# Designing a Minibinder Against a Rha Family Transcriptional Regulator

Our target today is a Rha family transcriptional regulator from *Sphingomonas*, a protein of the kind that controls gene expression. The sequence here may be one domain of it.

Target sequence: MHNPAEALIDALGGTTAVSRLTDAPLSTVHSWRKNGIPRSRLSHLRLAVKVAKVDVDFDRLAVGVTPEAARAA

Nobody has measured binding for anything in this talk: every structure, contact and outcome comes from a model's prediction.

The site is mostly helical. One stretch runs from R39 to V51, with L21 and T22 on a neighboring helix, and D23 and K53 in loops. Its chemistry is mixed. R39, R41, R46, K50 and K53 carry positive charge, D23 is negative, S40, S43 and H44 are polar, and L47, A48 and V51 form a greasy strip.

The binder is an 81-residue minibinder.

Starting sequence: SNDDDEANRIGVEIVDIAQANPGARAGSPAGRRIISLLRRFIRALRRNDDDDGPTVVRLVLTALRENVPDLADEFERLLAQ

Co-folded model of the target and the binder:
Amino acid sequence: MHNPAEALIDALGGTTAVSRLTDAPLSTVHSWRKNGIPRSRLSHLRLAVKVAKVDVDFDRLAVGVTPEAARAA
Amino acid sequence: SNDDDEANRIGVEIVDIAQANPGARAGSPAGRRIISLLRRFIRALRRNDDDDGPTVVRLVLTALRENVPDLADEFERLLAQ
Repeated sequence: MHNPAEALIDALGGTTAVSRLTDAPLSTVHSWRKNGIPRSRLSHLRLAVKVAKVDVDFDRLAVGVTPEAARAA
Repeated sequence: SNDDDEANRIGVEIVDIAQANPGARAGSPAGRRIISLLRRFIRALRRNDDDDGPTVVRLVLTALRENVPDLADEFERLLAQ
């Protein structure tokens, strides 16, 4: 596991899958891989994952995915 | 803390209850809880001038329609107020 944001996105099915879940552009999701997922966007992603009933342990996967957490690591 | 984080937290709780209580009527205990949360949800969204509001509303409405359609109708009614 090299990057928590990248790991979460991959667990959800990759950049295209996350783009579909959130209605965010592919370029935006791509930037989340590099820079982390902003807290407000993480909240929306959590909701989208729950609505779509994606079978993941979101709370566990979301540890350390924000830009602030990535900077501290 | 901010109001968009609050709306998302309430949205998750609404979806959790809806998915756990398929077919629940508006007058049921689960239905009354959802209605109470929907009122708080709408207040949180309205306090926050956020581009993401329509997306969050659409997500919650989708979950209500799939699981508790009586509550989806109620949500639309509350939004119109």

It uses two helices and a loop. On helix 1, N8 hydrogen-bonds to target H44, V12 and V15 cover the region from R46 to V51, D16 forms a salt bridge with K50, and Q19 hydrogen-bonds to K50's backbone. In the loop, D52 pairs with R41 and H44. On helix 3, V56 meets H44, R58 pairs with D23, L59 covers L47 and A48, and T62 and A63 sit against V51. This is our first working design.

## D4→A + T55→S + R58→E

The first candidate carries D4→A on helix 1, plus T55→S and R58→E on helix 3. It is predicted to bind better than the start, and becomes the working design.

At position 55, threonine has only a marginal contact with T22, while serine hydrogen-bonds to H44. At 58, the salt bridge to D23 disappears, as expected when glutamate faces another negative charge. A4 merely trades one slight serine contact for another. Elsewhere, N8 gains a hydrogen bond to S43 and L59 reaches V51. The three mutations arrive together, so none can claim the credit.

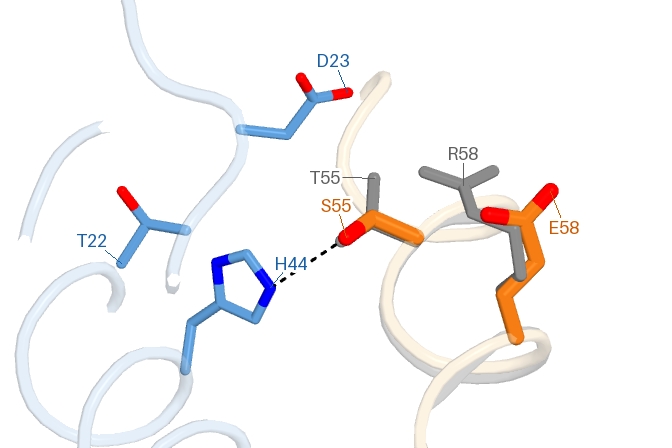
Close-up of T55→S and R58→E near target residues T22, D23 and H44, with the old side chains in gray, the new ones in orange and the target in blue. Throughout, dashed lines are the polar contacts of just the one model drawn; a bond that most other predictions lack is treated as absent in the text.

## N8→A + E58→R

Next, N8→A on helix 1 joins E58→R, which restores the original residue on helix 3. Again the prediction is better binding, and this candidate is now the working design.

A8 keeps only its contact with S43; asparagine's hydrogen bond to S43 and its contact with H44 are gone. R58 regains the salt bridge with D23, and D52 now also rests against R41. Opposite charges meeting at D23 may help, but the pair doesn't tell us how much either mutation contributes.

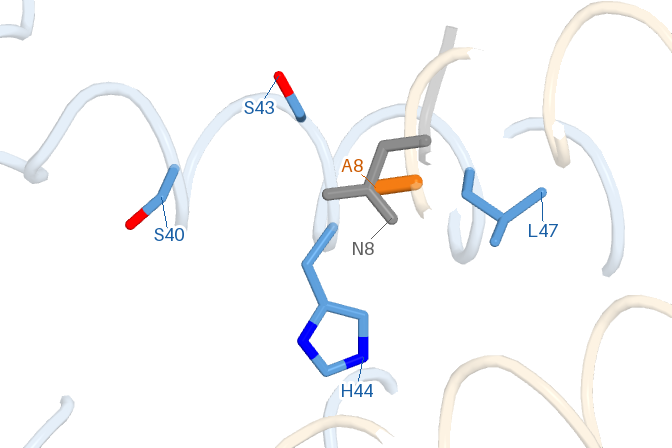
Close-up of N8→A near target residues S40, S43, H44 and L47.

## D5→N + V60→P

This candidate puts D5→N near the start of helix 1 and V60→P within helix 3. It is predicted to bind far worse, so the working design stands.

N5 keeps what D5 had: contact with S40 and a hydrogen bond to S43. P60 still touches L47, as valine did. The losses lie nearby, where V56 leaves L47 and A63 leaves V51. Proline fits poorly inside a helix, so a disturbed helix 3 is a plausible cause.

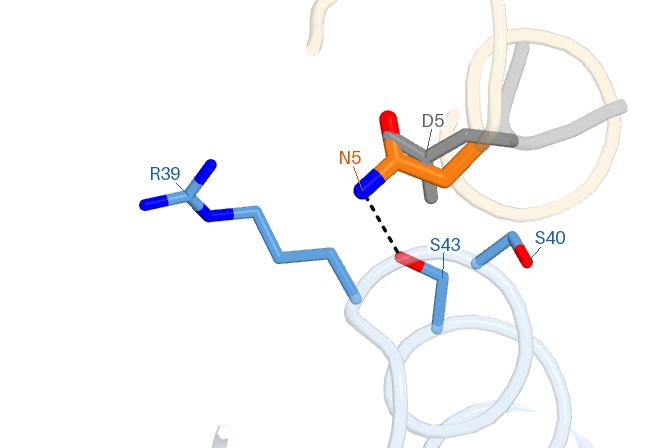
Close-up of D5→N near target residues R39, S40 and S43.

## V12→T + V56→I

Here V12→T on helix 1 meets V56→I on helix 3. The model expects better binding, and we carry both forward in the working design.

The contacts don't explain it. T12 holds on to K50 but gives up R46 and L47, while I56 touches H44 and L47 just as valine did. D52 loses its contact with R41, and V60 loses L47. On paper this interface is thinner, yet the prediction improves, and we can't say which mutation is responsible.

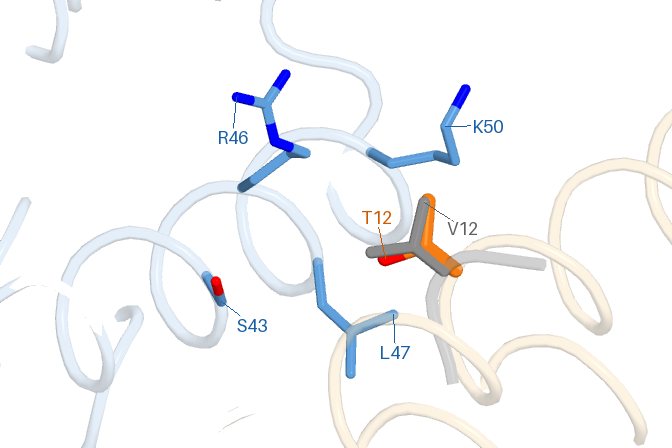
Close-up of V12→T near target residues S43, R46, L47 and K50.

## D16→E + S55→D + L59→F

Three mutations now: D16→E on helix 1, with S55→D and L59→F on helix 3. Predicted binding becomes far worse, and the working design stays put.

In the working design, D16 bridges to K50, S55 hydrogen-bonds to H44, and L59 covers L47, A48 and V51. In the candidate, the model can't place any of the three new side chains reliably. That leaves no contacts to read, and no way to name a culprit.

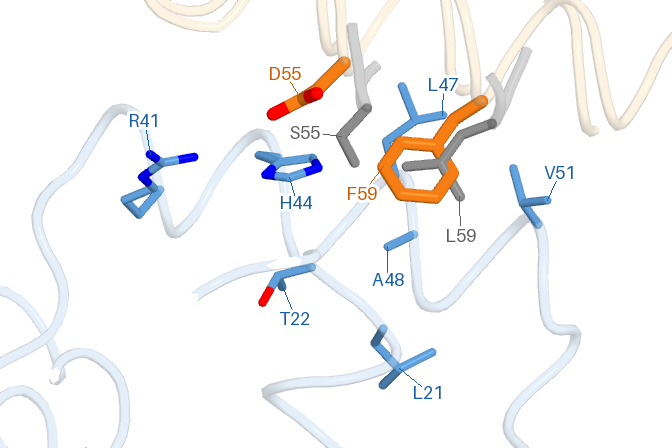
Close-up of L59→F and S55→D near target residues L21, T22, R41, H44, L47, A48 and V51.

## D5→E + D52→N

This one lengthens an acid on helix 1, D5→E, and removes a charge in the loop, D52→N. Predicted binding is about the same, so neither mutation is kept.

E5 shifts toward R39 and S40, giving up the hydrogen bond to S43. N52 still touches R41 and H44 but, being neutral, has no salt bridge with R41. Neighboring D51 makes one instead, and V60 returns to L47. That substitute charge pairing may be why the loss of D52's acid costs so little.

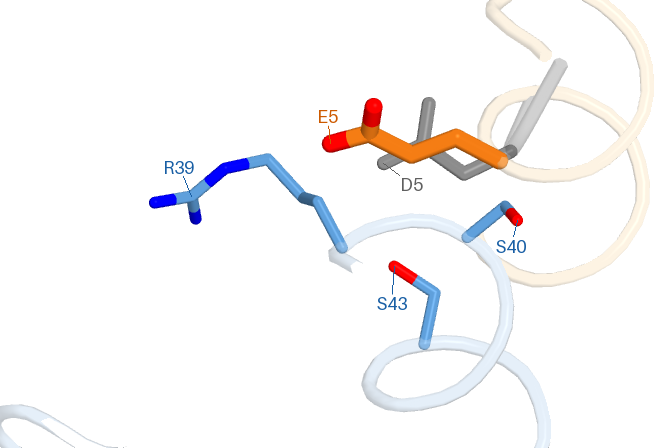
Close-up of D5→E near target residues R39, S40 and S43.

## D16→S + V60→G

Now D16→S on helix 1 is paired with V60→G on helix 3. The forecast is essentially unchanged, and the working design remains as it was.

S16 replaces the salt bridge to K50 with a hydrogen bond, so a polar link survives without the charge. G60 drops a slight contact with L47. Meanwhile T12 lets go of K50, and D51 forms a salt bridge with R41. The gains and losses may simply balance.

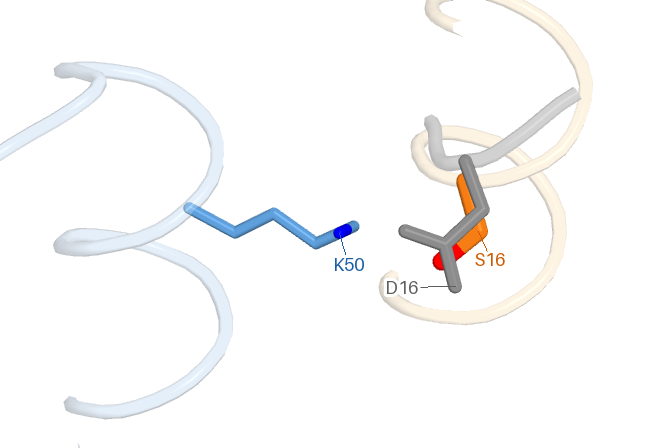
Close-up of D16→S near target residue K50.

## V15→E + I56→Q

Both mutations here make a greasy position polar: V15→E on helix 1 and I56→Q on helix 3. Binding is predicted to be far worse, and the candidate is dropped.

V15 touches L47, K50 and V51. E15 gains a salt bridge with K50 but leaves the two greasy residues. Q56 keeps H44 and loses L47. E66 finds K53, but D16's contact with K50, Q19's hydrogen bond to K50's backbone and A63's contact with V51 all go. The new charge pairs probably don't repay the lost nonpolar contact.

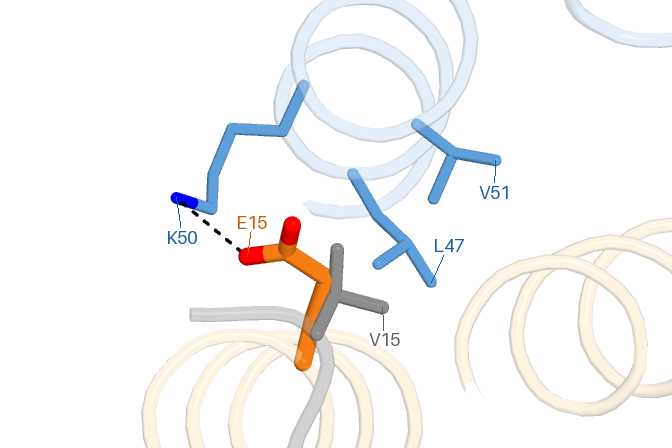
Close-up of V15→E near target residues L47, K50 and V51.

## D5→N + D16→E + R58→N

This candidate combines D5→N and D16→E on helix 1 with R58→N on helix 3. It comes out about level with the working design, which we keep.

N5 touches S40 but has lost S43. E16 retains both the contact and the salt bridge with K50, as its matching charge would suggest. N58 no longer engages D23, although S55 now hydrogen-bonds there. D3 gains a backbone-to-backbone hydrogen bond with S40, V60 touches L47, and T12 leaves K50. So the R58 salt bridge looks replaceable, at least in this company.

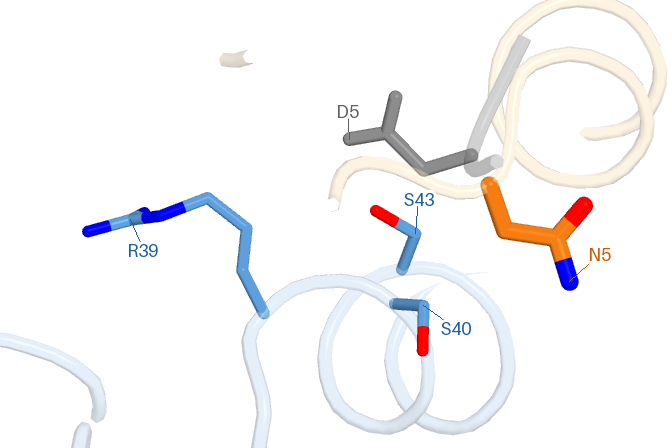
Close-up of D5→N near target residues R39, S40 and S43.

## Q19→P + L59→F

Q19→P falls on helix 1, and L59→F on helix 3. This pair is predicted to bind far worse, leaving the working design in place.

Q19's side chain hydrogen-bonds to K50's backbone, and proline has no polar side chain to replace it. L59 covers L47, A48 and V51. Neither new residue is placed with confidence, so the loss of that hydrogen bond is a likely contributor but not a full explanation.

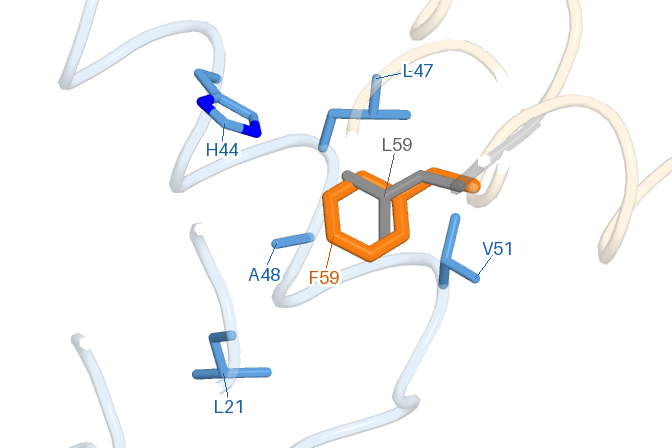
Close-up of L59→F near target residues L21, H44, L47, A48 and V51.

## T12→K + L59→Y

We stay at position 59 with another aromatic, L59→Y, alongside T12→K on helix 1. The model sees no real change, so the working design stays.

Y59 keeps L47, A48 and V51, then adds contact with L21 and a hydrogen bond to its backbone. K12 moves from K50 to R46, placing positive charge beside positive charge. That may offset what tyrosine gains. E66 also pairs with K53, while D16 loses its contact with K50.

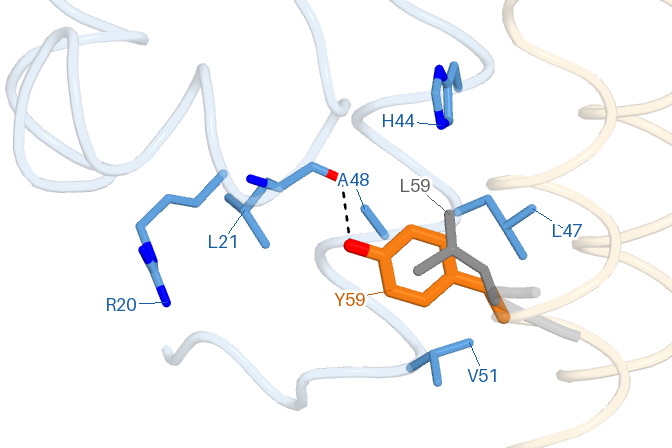
Close-up of L59→Y near target residues R20, L21, H44, L47, A48 and V51.

## D5→N + E66→P

D5→N returns, this time with E66→P on helix 3. The candidate is predicted to bind worse, and is set aside.

N5 retains S40 and the hydrogen bond to S43. P66 gives up only a slight contact with V51. S55 gains a hydrogen bond to D23, but Q19 loses K50's backbone and I56 loses L47. Proline's poor fit in a helix is the likelier problem, though the pairing leaves that unproven.

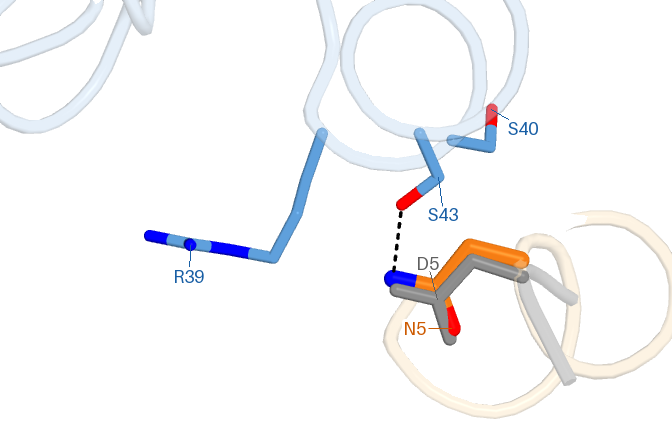
Close-up of D5→N near target residues R39, S40 and S43.

## V15→M + D16→E

Two neighbors on helix 1 change together: V15→M and D16→E. Predicted binding is far worse, so we go back to the working design.

M15 touches K50 but no longer L47 or V51. E16 keeps the salt bridge with K50 and loses the closer contact. Q19, I56 and A63 lose their links to K50's backbone, L47 and V51, while S55 reaches D23 and E66 reaches K53. Methionine is nonpolar too, so its different size and shape may be what suits this spot poorly.

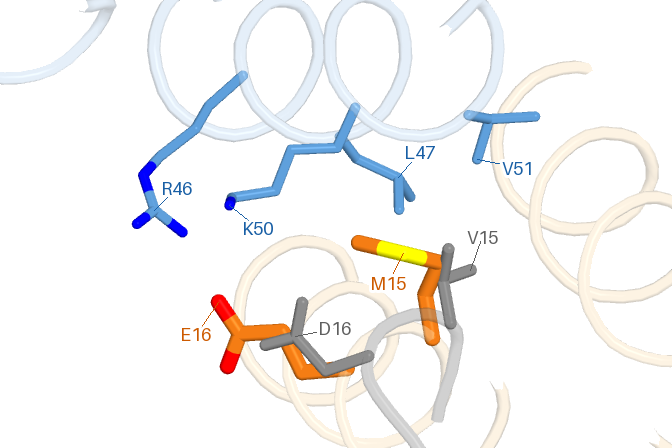
Close-up of V15→M and D16→E near target residues R46, L47, K50 and V51.

## R58→K + A63→P

Both mutations sit on helix 3: R58→K and A63→P. The outcome is worse predicted binding, and the working design doesn't move.

Locally, little changes. K58 keeps the salt bridge with D23, and P63 still touches V51. S1 adds a backbone hydrogen bond to S40, and D51 bridges to R41. Against that, D16 loses contact with K50, Q19 loses K50's backbone, and I56 loses L47. Proline within the helix is again a reasonable suspect.

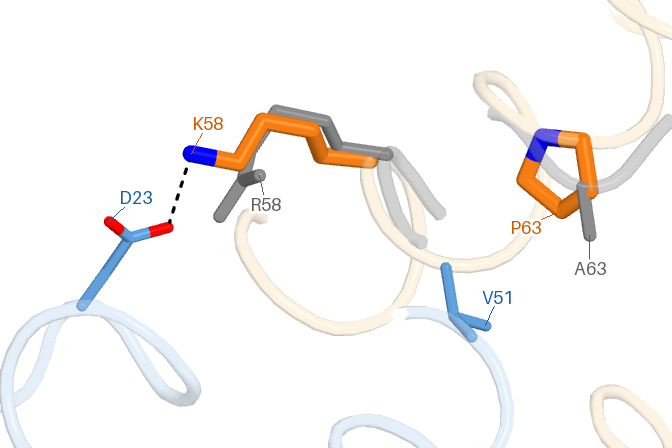
Close-up of R58→K and A63→P near target residues D23 and V51.

## D49→P + D50→P

We turn to the loop before helix 3, with D49→P and D50→P side by side. This candidate is predicted to bind better, and both prolines enter the working design.

Neither position touches the target before or after. Nearby, D52 regains contact with R41 and S55 adds a hydrogen bond to D23, while I56 loses L47. Any benefit must be indirect; perhaps proline, which is stiffer than aspartate, steadies the loop.

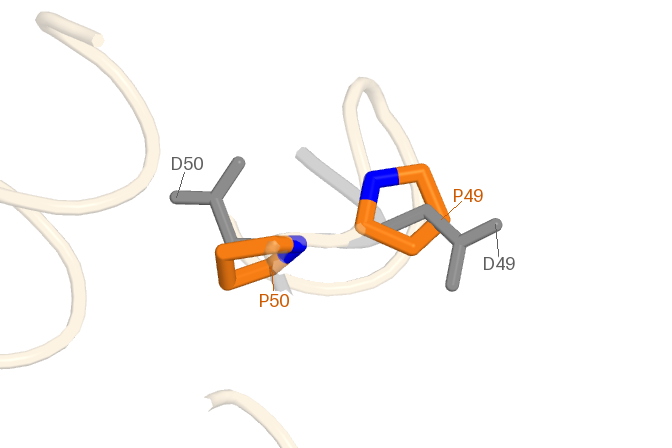
Close-up of D50→P and D49→P, with no target residue close enough to be drawn.

## A8→V + S55→T

A8→V enlarges a small residue on helix 1, and S55→T does the same on helix 3. Binding is predicted to be far worse, and neither is kept.

V8 adds H44 to its contact with S43. In the working design, S55 hydrogen-bonds to T22's backbone, D23 and H44; T55 keeps only D23. D5 loses both S40 and S43, and D52 leaves R41. The added bulk may be crowding these spots, at one position or both.

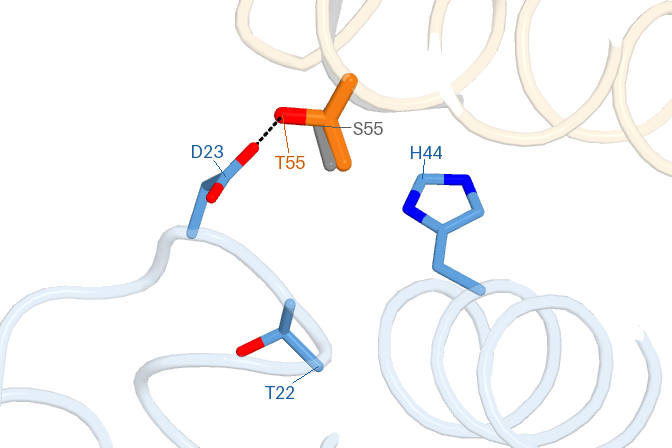
Close-up of S55→T near target residues T22, D23 and H44.

## Q19→E + S55→K

This candidate adds charge twice: Q19→E on helix 1 and S55→K on helix 3. It is predicted to bind far worse, so the working design holds.

E19 forms salt bridges with K50 and K53, but gives up the hydrogen bond to K50's backbone. K55 touches D23 and H44 without any of serine's hydrogen bonds. V15 also loses L47, and A63 loses V51. The charges look well matched, so lysine's much greater size may be part of the trouble.

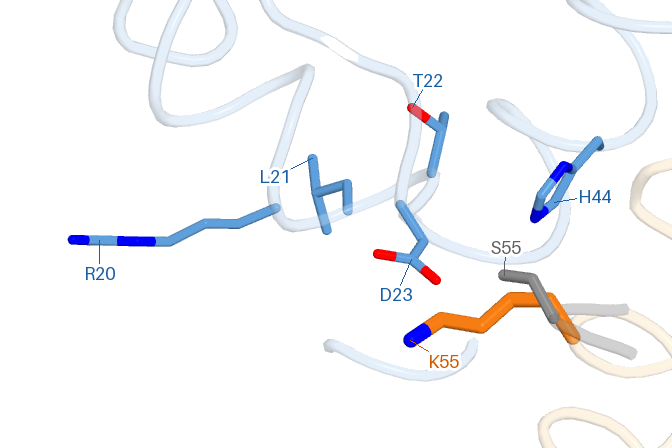
Close-up of S55→K near target residues R20, L21, T22, D23 and H44.

## R9→P + L59→I

R9→P lands within helix 1, and L59→I is a subtle swap on helix 3. Once more the prediction is far worse, and the working design stays.

I59 touches the same L47, A48 and V51 as leucine, and P9 keeps arginine's slight contact with S43. The losses are along helix 1, where D5 and Q19 drop their hydrogen bonds to S43 and K50's backbone. That pattern points toward proline disturbing the helix, without clearing isoleucine.

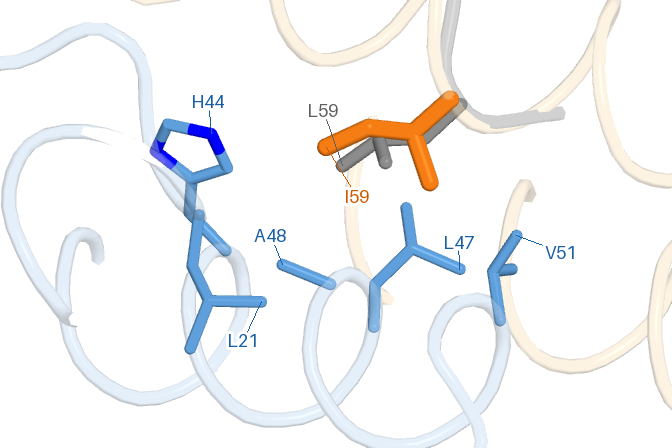
Close-up of L59→I near target residues L21, H44, L47, A48 and V51.

## R9→Y + D51→T

Position 9 changes again, R9→Y, together with D51→T in the loop. This candidate is predicted to bind worse, and isn't adopted.

Y9 loses the slight contact with S43, while T51 keeps a slight one with R41. These contacts are too small to explain much. Removing a negative charge near R41 may matter, but the data can't separate it from the tyrosine.

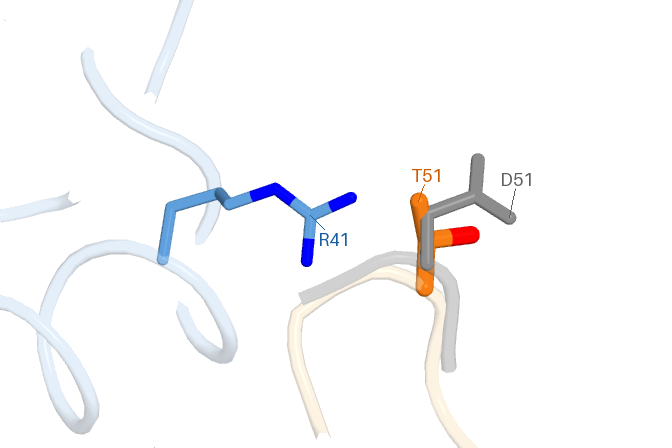
Close-up of D51→T near target residue R41.

## The Design We End With

The best design is the one carrying both loop prolines. Relative to the start, it has D4→A, N8→A, V12→T, D49→P, D50→P, T55→S and V56→I, with R58 back in its original form. It is predicted to bind far better than the start.

Final sequence: SNDADEAARIGTEIVDIAQANPGARAGSPAGRRIISLLRRFIRALRRNPPDDGPSIVRLVLTALRENVPDLADEFERLLAQ

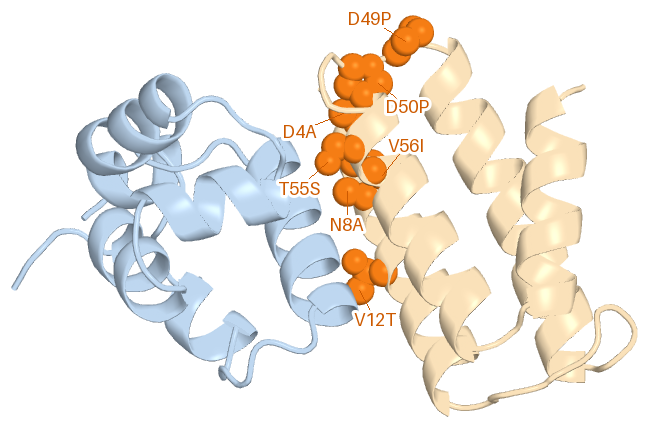
The whole final complex, with the target in pale blue, the binder in pale orange and the side chains that differ from the start as orange spheres.

## What This Target Wants From a Binder

The predictions favor a greasy center with polar contacts around it. V15 and L59 cover L47 and V51, helped by T62 and A63. Valine looks best at 15, since glutamate and methionine both appear in much weaker candidates. At 59, leucine is the safe choice: tyrosine is tolerated, while phenylalanine and isoleucine fail only in mixed company.

Around that center, a small serine at 55 suits T22, D23 and H44; aspartate, threonine and lysine all coincide with large losses. Q19 is worth keeping for K50's backbone. Alanine at 8 goes with a gain, and bulkier valine with a loss, though neither was tried alone.

Acids suit the positive residues. D16 pairs with K50, though serine and glutamate can be tolerated there, and D52 or D51 can serve R41. Position 5 is forgiving: asparagine and glutamate both appear in candidates that hold level. R58 matches D23, but that salt bridge seems helpful rather than essential.

Above all, avoid proline inside the contacting helices. Every candidate that has one is predicted to be weaker, though always with another mutation present. In the loop at 49 and 50, by contrast, the predictions favor it.